Scientist: The target is a HIT domain-containing protein from the Microgenomates group, and the site spans strands, loops and part of a helix.

Its sequence is: MSDENPLVDPRYAKSPNYAAALEASSRKNVCPLCTLEWHTNPILKEQDDWLITRTTQPYKDIQGHDAEHHFLLIPRRHIEQLTELVVVDWVALTSLIKWSLTEFSIPGGGIAMRFGPTSYTGATVKHLHIHLIVPNTENGQAVPINFPFG

The starting design, an 86-residue minibinder, is: GLKLKKFIKVNSNKDRVFYLLKFKDDDGEKYEVEITLARVDGENLIRIIVKDKSKSELLEEIDRNISDEEVKEIKEKMDKLKKKLQ

Backbone model:
């Protein structure tokens, strides 16, 4: 029990349905990001060991609307620590980010990553992934999106 | 009437294509349609998600197998829609 290190942490899930899905994955000890359901998450592009997809759980802005875009950049290999990233990973990430900004005509947004134990970050999945989030605009100004660490 | 405002097509690999369509109605209400077509183990799969972006509501979700003929028809319809935006 104390030595259990689950791949999924539902304590930080933002909805009951998501929490239930995470609990099912945790009980089976299955990482949801190692084998993405291809038809529920559109894998938009791959570069080396990385893929970019759209999340099924987009963050909401302070008005309660889903982000204009919320991408995840995910390595196919299962890594959990930031220190497992090497130079070729950052080259792949650079390529995918540039591609997404061009392909989706994104003038600006935020990039964030939680790493390490989920108790320190509030991440729901240990498999390392990077968020690229584009807020809605209203009268030429971004409507804020909160991204919590913890 | 719905007006198509943006059309994005992504060929993710030889077996997967993704479409993102953005619409606006006469009242300014914004809608989004995401379509994923994929070929997995000889089967064609489609996922369609329709959202009211202005209300942050899921309006429709379709997830099913389709025939080769249906894939061809969908791709032709998407090509026609893209031409209307140009």
């Amino acid at each position: 029990m104390s030595d259990e290190n689950p791949l999924v942490d539902p304590r930080y899930a933002k909805s009951p349905n998501y929490a239930a899905a995470l609990e099912a994955s945790s009980r089976k000890n299955v990482c949801p990001l190692c084998t993405l359901e291809w038809h529920t998450n559109p894998i938009l592009k791959e570069q080396d060991d990385w893929l970019i997809t759209r999340t099924t759980q987009p963050y909401k802005d302070i008005q309660g609307h889903d982000a204009e875009h919320h991408f995840l950049l995910i390595p196919r290999r299962h890594i959990e620590q930031l220190t497992e990233l090497v130079v070729v990973d950052w080259v792949a990430l650079t390529s995918l980010i540039k591609w997404s900004l061009t392909e989706f005509s994104i003038p600006g947004g935020g990039i964030a990553m939680r790493f390490g134990p989920t108790s320190y970050t509030g991440a729901t999945v240990k498999h390392l992934h990077i968020h690229l989030i584009v807020p809605n605009t209203e009268n030429g100004q971004a409507v804020p999106i909160n991204f919590p660490f913890g | 009437g719905l007006k198509l405002k943006k059309f994005i097509k992504v060929n993710s690999n030889k077996d997967r294509v993704f479409y993102l369509l953005k619409f606006k109605d006469d009242d300014g209400e914004k809608y989004e349609v995401e379509i994923t077509l994929a070929r997995v183990d000889g089967e064609n799969l489609i996922r369609i998600i329709v959202k009211d972006k202005s209300k942050s509501e899921l309006l429709e979700e379709i997830d099913r197998n389709i025939s080769d003929e249906e894939v061809k028809e969908i791709k032709e319809k998407m090509d026609k829609l893209k031409k209307k935006l140009q």

Colleague: All the structures and binding outcomes we discuss are computed, not measured. Each variant is made from the best binder so far, the baseline, and compared with it.

Scientist: The first edits are R16->Y and T36->L. Binder R16, on strand 2, rests against target W38 and I43, while T36, on strand 3, grazes target P42. Do they reduce the binder's hold?

Colleague: Yes, the predicted hold is greatly reduced. No reliable pose emerges, so contacts cannot show which edit is responsible.

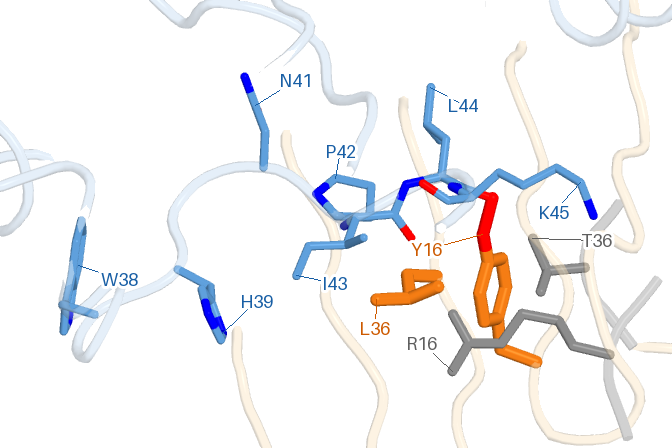
R16->Y and T36->L near target W38, P42 and I43, with old side chains gray, new ones orange and target residues blue. Only one of the repeated predictions is pictured each time, with dashes for its possible hydrogen bonds; the text goes by what most predictions agree on, which may be fewer bonds.

Scientist: Next come K6->Q, V10->K, R16->L and V40->W. Binder K6 hydrogen-bonds to target F104's backbone, V10 meets target L44 and W99, R16 meets target W38 and I43, and V40 brushes that W38. Beneficial, detrimental or neutral?

Colleague: Strongly detrimental in the prediction, with no dependable pose. Lysine may be costly beside hydrophobic target L44 and W99, though that edit isn't isolated.

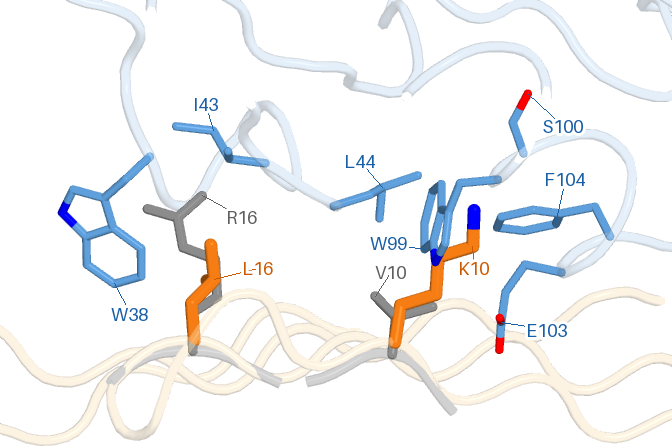
R16->L and V10->K, overlaid on the earlier pose, near target W38, I43, L44 and W99.

Scientist: Say whether T36->N alone, replacing the threonine that grazes target P42, raises binding.

Colleague: It does in the model, and this becomes the baseline. Binder N36 sits against target P42 and hydrogen-bonds to the backbone of target W38 and H39. Its amide probably reaches loop backbone that threonine cannot.

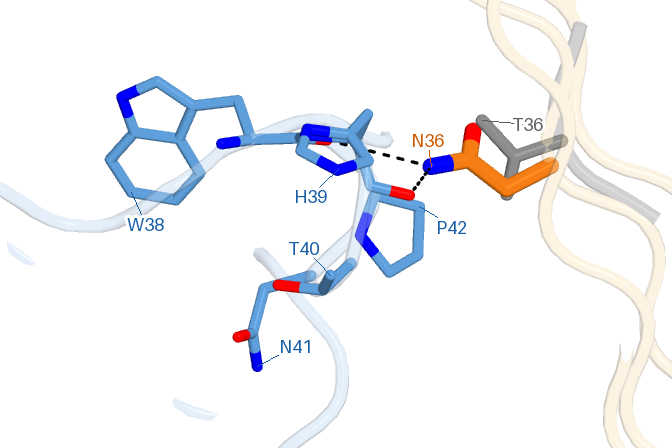
T36->N beside target W38, H39 and P42.

Scientist: Binder E34, on strand 3, forms a salt bridge with target R54. Describe the change in predicted affinity from E34->K.

Colleague: Predicted affinity falls sharply, and the binder's placement becomes uncertain. Reversing the charge likely turns attraction to that arginine into repulsion.

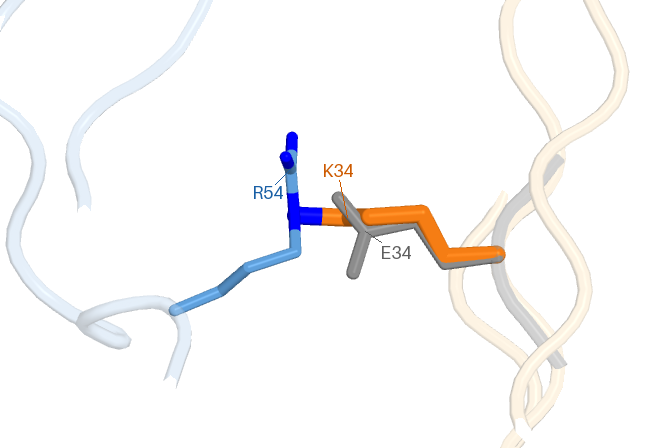
E34->K, overlaid on the earlier pose, beside target R54.

Scientist: Take S12->A, F18->I, A38->S and L45->F. Binder S12, in a loop, bonds to target I43's backbone and touches target L44. Binder F18 lies against target P42, L44, R54 and F104, and binder A38 and L45 against target H39. Is this a poorer binder than the baseline?

Colleague: Yes, it is predicted to be far poorer, without a trustworthy pose. Losing the aromatic ring at binder position 18 may hollow out the interface, but the other edits could contribute.

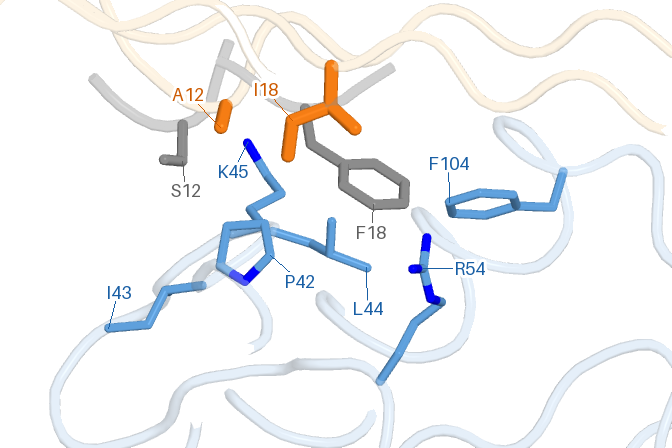
F18->I and S12->A near target P42, L44, R54 and F104.

Scientist: Do K6->R and S12->E loosen the hold? Binder K6 now just skims target F104 and S105, while S12 contacts target I43 and L44.

Colleague: No, the modelled hold is about the same, so the baseline stays. Binder R6 hydrogen-bonds to target S105 and the F104 backbone. Binder E12 touches target K45 and bonds to the backbone of target E46, which gains a salt bridge with binder R16. Repulsion between the two glutamates may offset these gains.

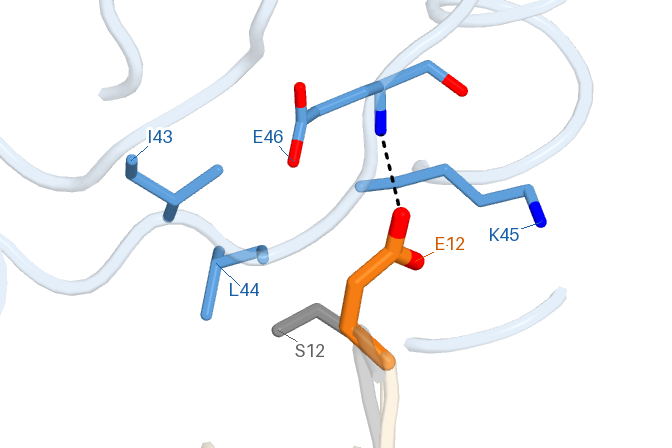
S12->E beside target I43, L44, K45 and E46.

Scientist: Choose beneficial, detrimental or neutral for K6->S, E34->W and N36->P. Binder K6 skims target F104, E34 pairs with target R54, and N36 bonds to the target's W38 and H39 backbone.

Colleague: Very detrimental, as computed, and no pose is convincing. Tryptophan removes the charge, while proline removes the amide and may distort the strand; either could be enough.

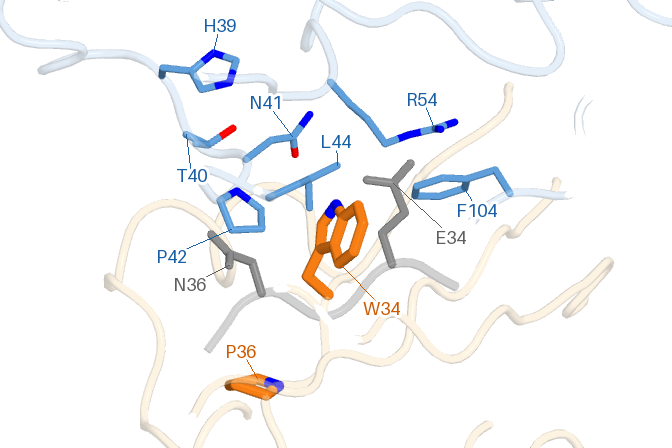
E34->W and N36->P near target H39, P42 and R54.

Scientist: Consider I8->V, S12->F, L20->Y and R47->G. Binder I8 and L20 lean on target F104, S12 on target L44, and R47, on strand 4, bonds to target T40's backbone. Say whether these raise binding.

Colleague: They don't; they lower predicted binding greatly, leaving the pose unresolved. Disturbed packing around target F104 is one possible cause.

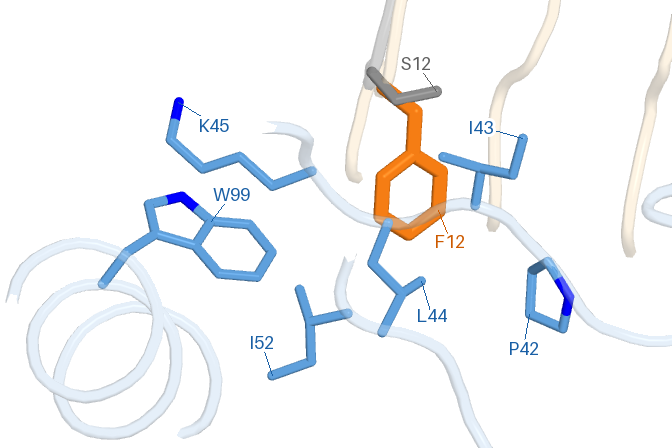
S12->F, overlaid on the earlier pose, near target I43, L44 and W99.

Scientist: How does predicted affinity change with E34->M, R47->W and D63->E? Binder E34 pairs with target R54, R47 contacts target T40, and D63 lightly touches target H39 and T40.

Colleague: Predicted affinity falls steeply, with no credible pose. Every replacement tried for binder E34 removes its negative charge, which suggests the salt bridge matters, although the bulky tryptophan may also interfere.

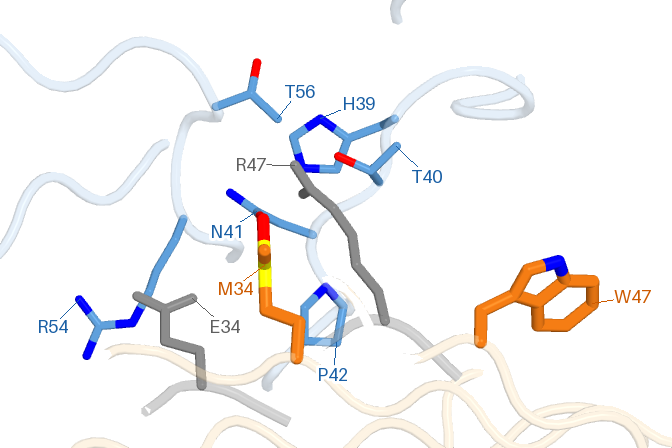
R47->W and E34->M near target H39, T40 and R54.

Scientist: Now S12->G, R16->K, E32->V and N36->M. Binder S12 and R16 contact target I43, E32 grazes target R54 and E68, and N36 bonds to target W38 and H39. Is this variant a poorer binder?

Colleague: Yes, much poorer by prediction, and it cannot be placed reliably. Methionine cannot reproduce the amide's hydrogen bonds, which may be part of the reason.

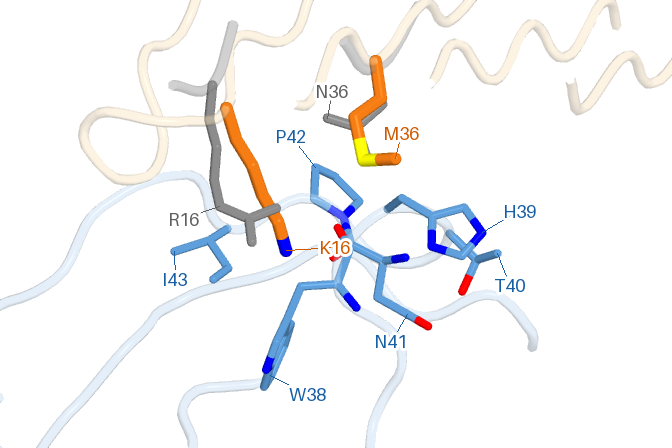
N36->M and R16->K, overlaid on the earlier pose, near target W38, H39 and I43.

Scientist: Do I8->H, K9->Y, N13->K and K53->H reduce the hold? Binder I8 rests on target F104, K9 and N13 brush target E103 and E46 respectively, and K53 bonds to target A67's backbone.

Colleague: Yes, the predicted hold is reduced. Binder K13 gains a salt bridge with target E46, and H53 bonds to target N136 and the D66 backbone. Binder H8 still meets target F104, but binder L20 loses that contact. Poorer hydrophobic cover there may outweigh the polar gains.

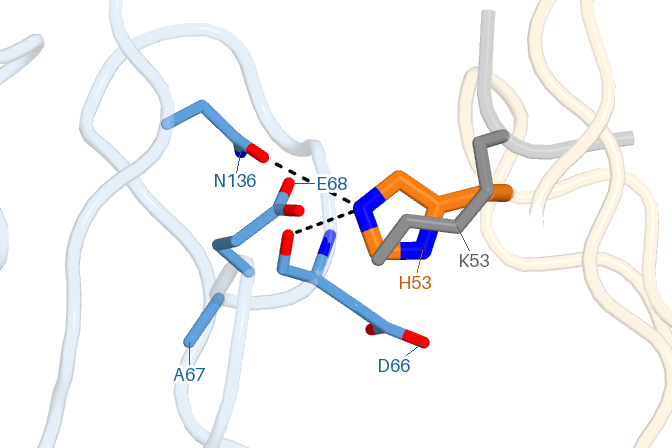
K53->H near target D66, A67 and N136.

Scientist: Binder A38, on strand 3, touches target H39, and S56, on strand 5, touches target H65. Is A38->V with S56->G beneficial, detrimental or neutral?

Colleague: Beneficial in the prediction, and both join the baseline. Binder V38 reaches target W38 as well as H39, while G56 only skims target K60, G64 and H65. Valine may fill space better, or glycine may ease the fit against the loop; their effects aren't separated.

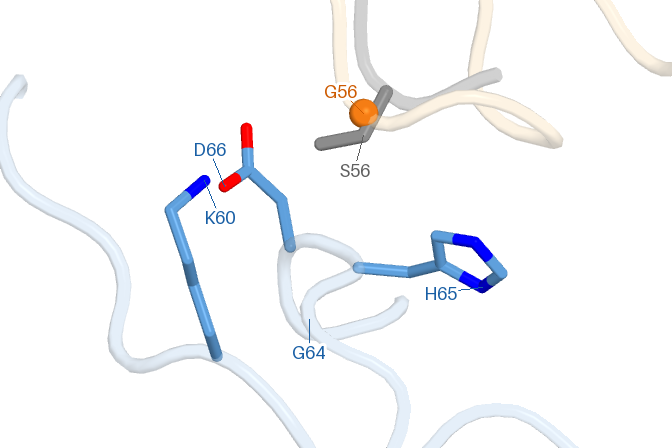
S56->G beside target K60, G64 and H65.

Scientist: Say whether K6->Q with R47->Q raises binding. Binder K6 grazes target F104 and S105, while R47 lies along target H39 and T40, bonding to the latter's backbone.

Colleague: It doesn't; computed binding drops a long way. Binder Q6 hardly reaches target F104, and Q47 hardly reaches target T40. Binder N36 loses its bond to target H39, and binder L45 its packing there, so that loop may lose support with nothing to replace it.

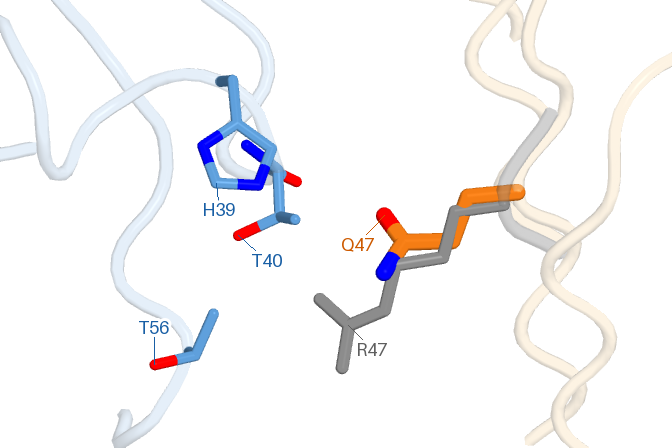
R47->Q near target H39, T40 and T56.

Scientist: Describe the effect on predicted affinity of V40->K, K51->R and S54->T. Binder V40 rests on target W38, K51 forms a salt bridge with target D66, and S54's backbone bonds to target H65.

Colleague: Predicted affinity rises, and all three carry forward. Binder R51 bonds to target T56's backbone and lies against target P58. Binder T54 keeps the bond to target H65 and adds packing, while K40 only brushes target W38. Arginine's reach and threonine's methyl group plausibly help, though neither is isolated.

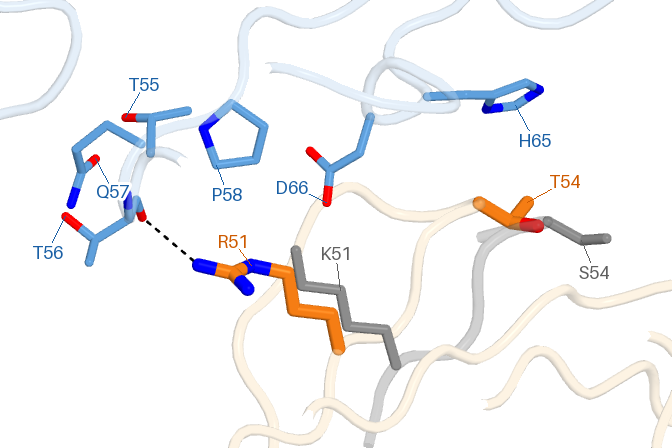
K51->R and S54->T near target T56, P58, H65 and D66.

Scientist: Is a variant with S12->P, R47->A, D63->I and R64->E a poorer binder? Binder S12 bonds to target I43's backbone, R47 to target T40's backbone, and D63 to target H39; R64 has no lasting contact.

Colleague: No, it is predicted to be better and becomes the baseline. Binder P12 sits on target L44, and A47 on target H39 and T40. Binder I63, I49 and E61 also close around that threonine, while E64 makes no stable contact. This packing may replace the arginine's support, which could explain why alanine is tolerated here when the glutamine variant fares badly.

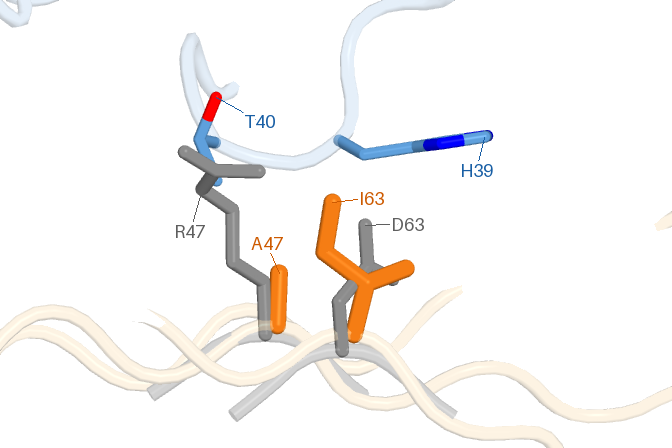
R47->A and D63->I beside target H39 and T40.

Scientist: Do I8->M, K22->R, I49->M and R51->S weaken the hold? Binder I8 touches target F104, K22 pairs with target E68, I49 touches target T40, and R51 engages target T56, P58 and now D66.

Colleague: Yes, the expected hold is far weaker. Binder M8 and R22 keep their partners, but M49 shifts to target T56, S51 makes no lasting contact, and N36 loses its bond to target H39. Serine is probably too short to do the arginine's work, though the other edits may share the blame.

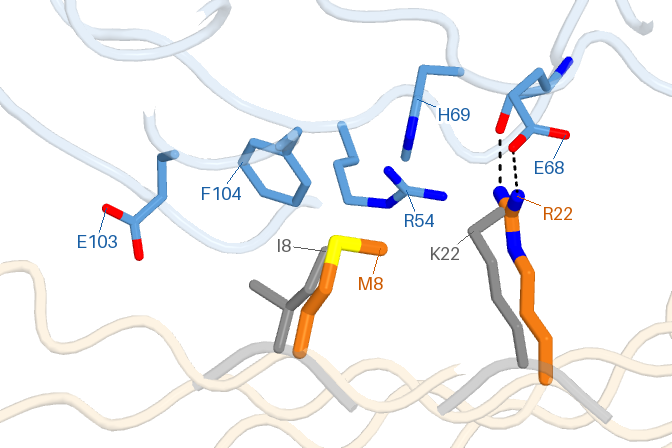
K22->R and I8->M near target R54, E68 and F104.

Scientist: Which design is best overall?

Colleague: The one carrying S12->P, T36->N, A38->V, V40->K, R47->A, K51->R, S54->T, S56->G, D63->I and R64->E. It is predicted to bind far better than the start, with a confidently modelled interface.

Its sequence is: GLKLKKFIKVNPNKDRVFYLLKFKDDDGEKYEVEINLVRKDGENLIAIIVRDKTKGELLEEIIENISDEEVKEIKEKMDKLKKKLQ

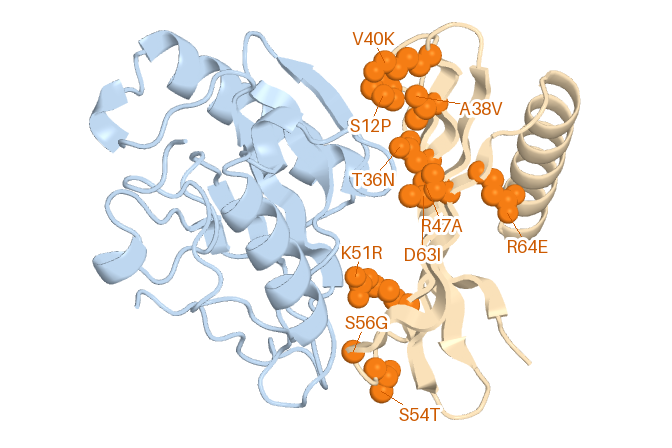
The whole final complex, with the target pale blue, the binder pale orange and side chains that differ from the start as orange spheres.

Scientist: What does this target want from a binder?

Colleague: The predictions favor a negative charge at binder position 34, facing target R54, and asparagine at 36, bonding to the backbone of target W38 and H39. Single edits support both.

The remaining evidence comes from grouped edits. It favors hydrophobic binder residues at 8, 10, 18 and 20 over target L44, W99 and F104, close packing by binder A47, I49 and I63 around target T40, and a long, positive side chain at binder position 51 reaching target T56, P58 and D66. The predictions argue against removing the acid at binder position 34 or the amide at 36, putting polar groups on the hydrophobic patch, and shortening binder side chains at 18, 47 or 51 without replacing their contacts.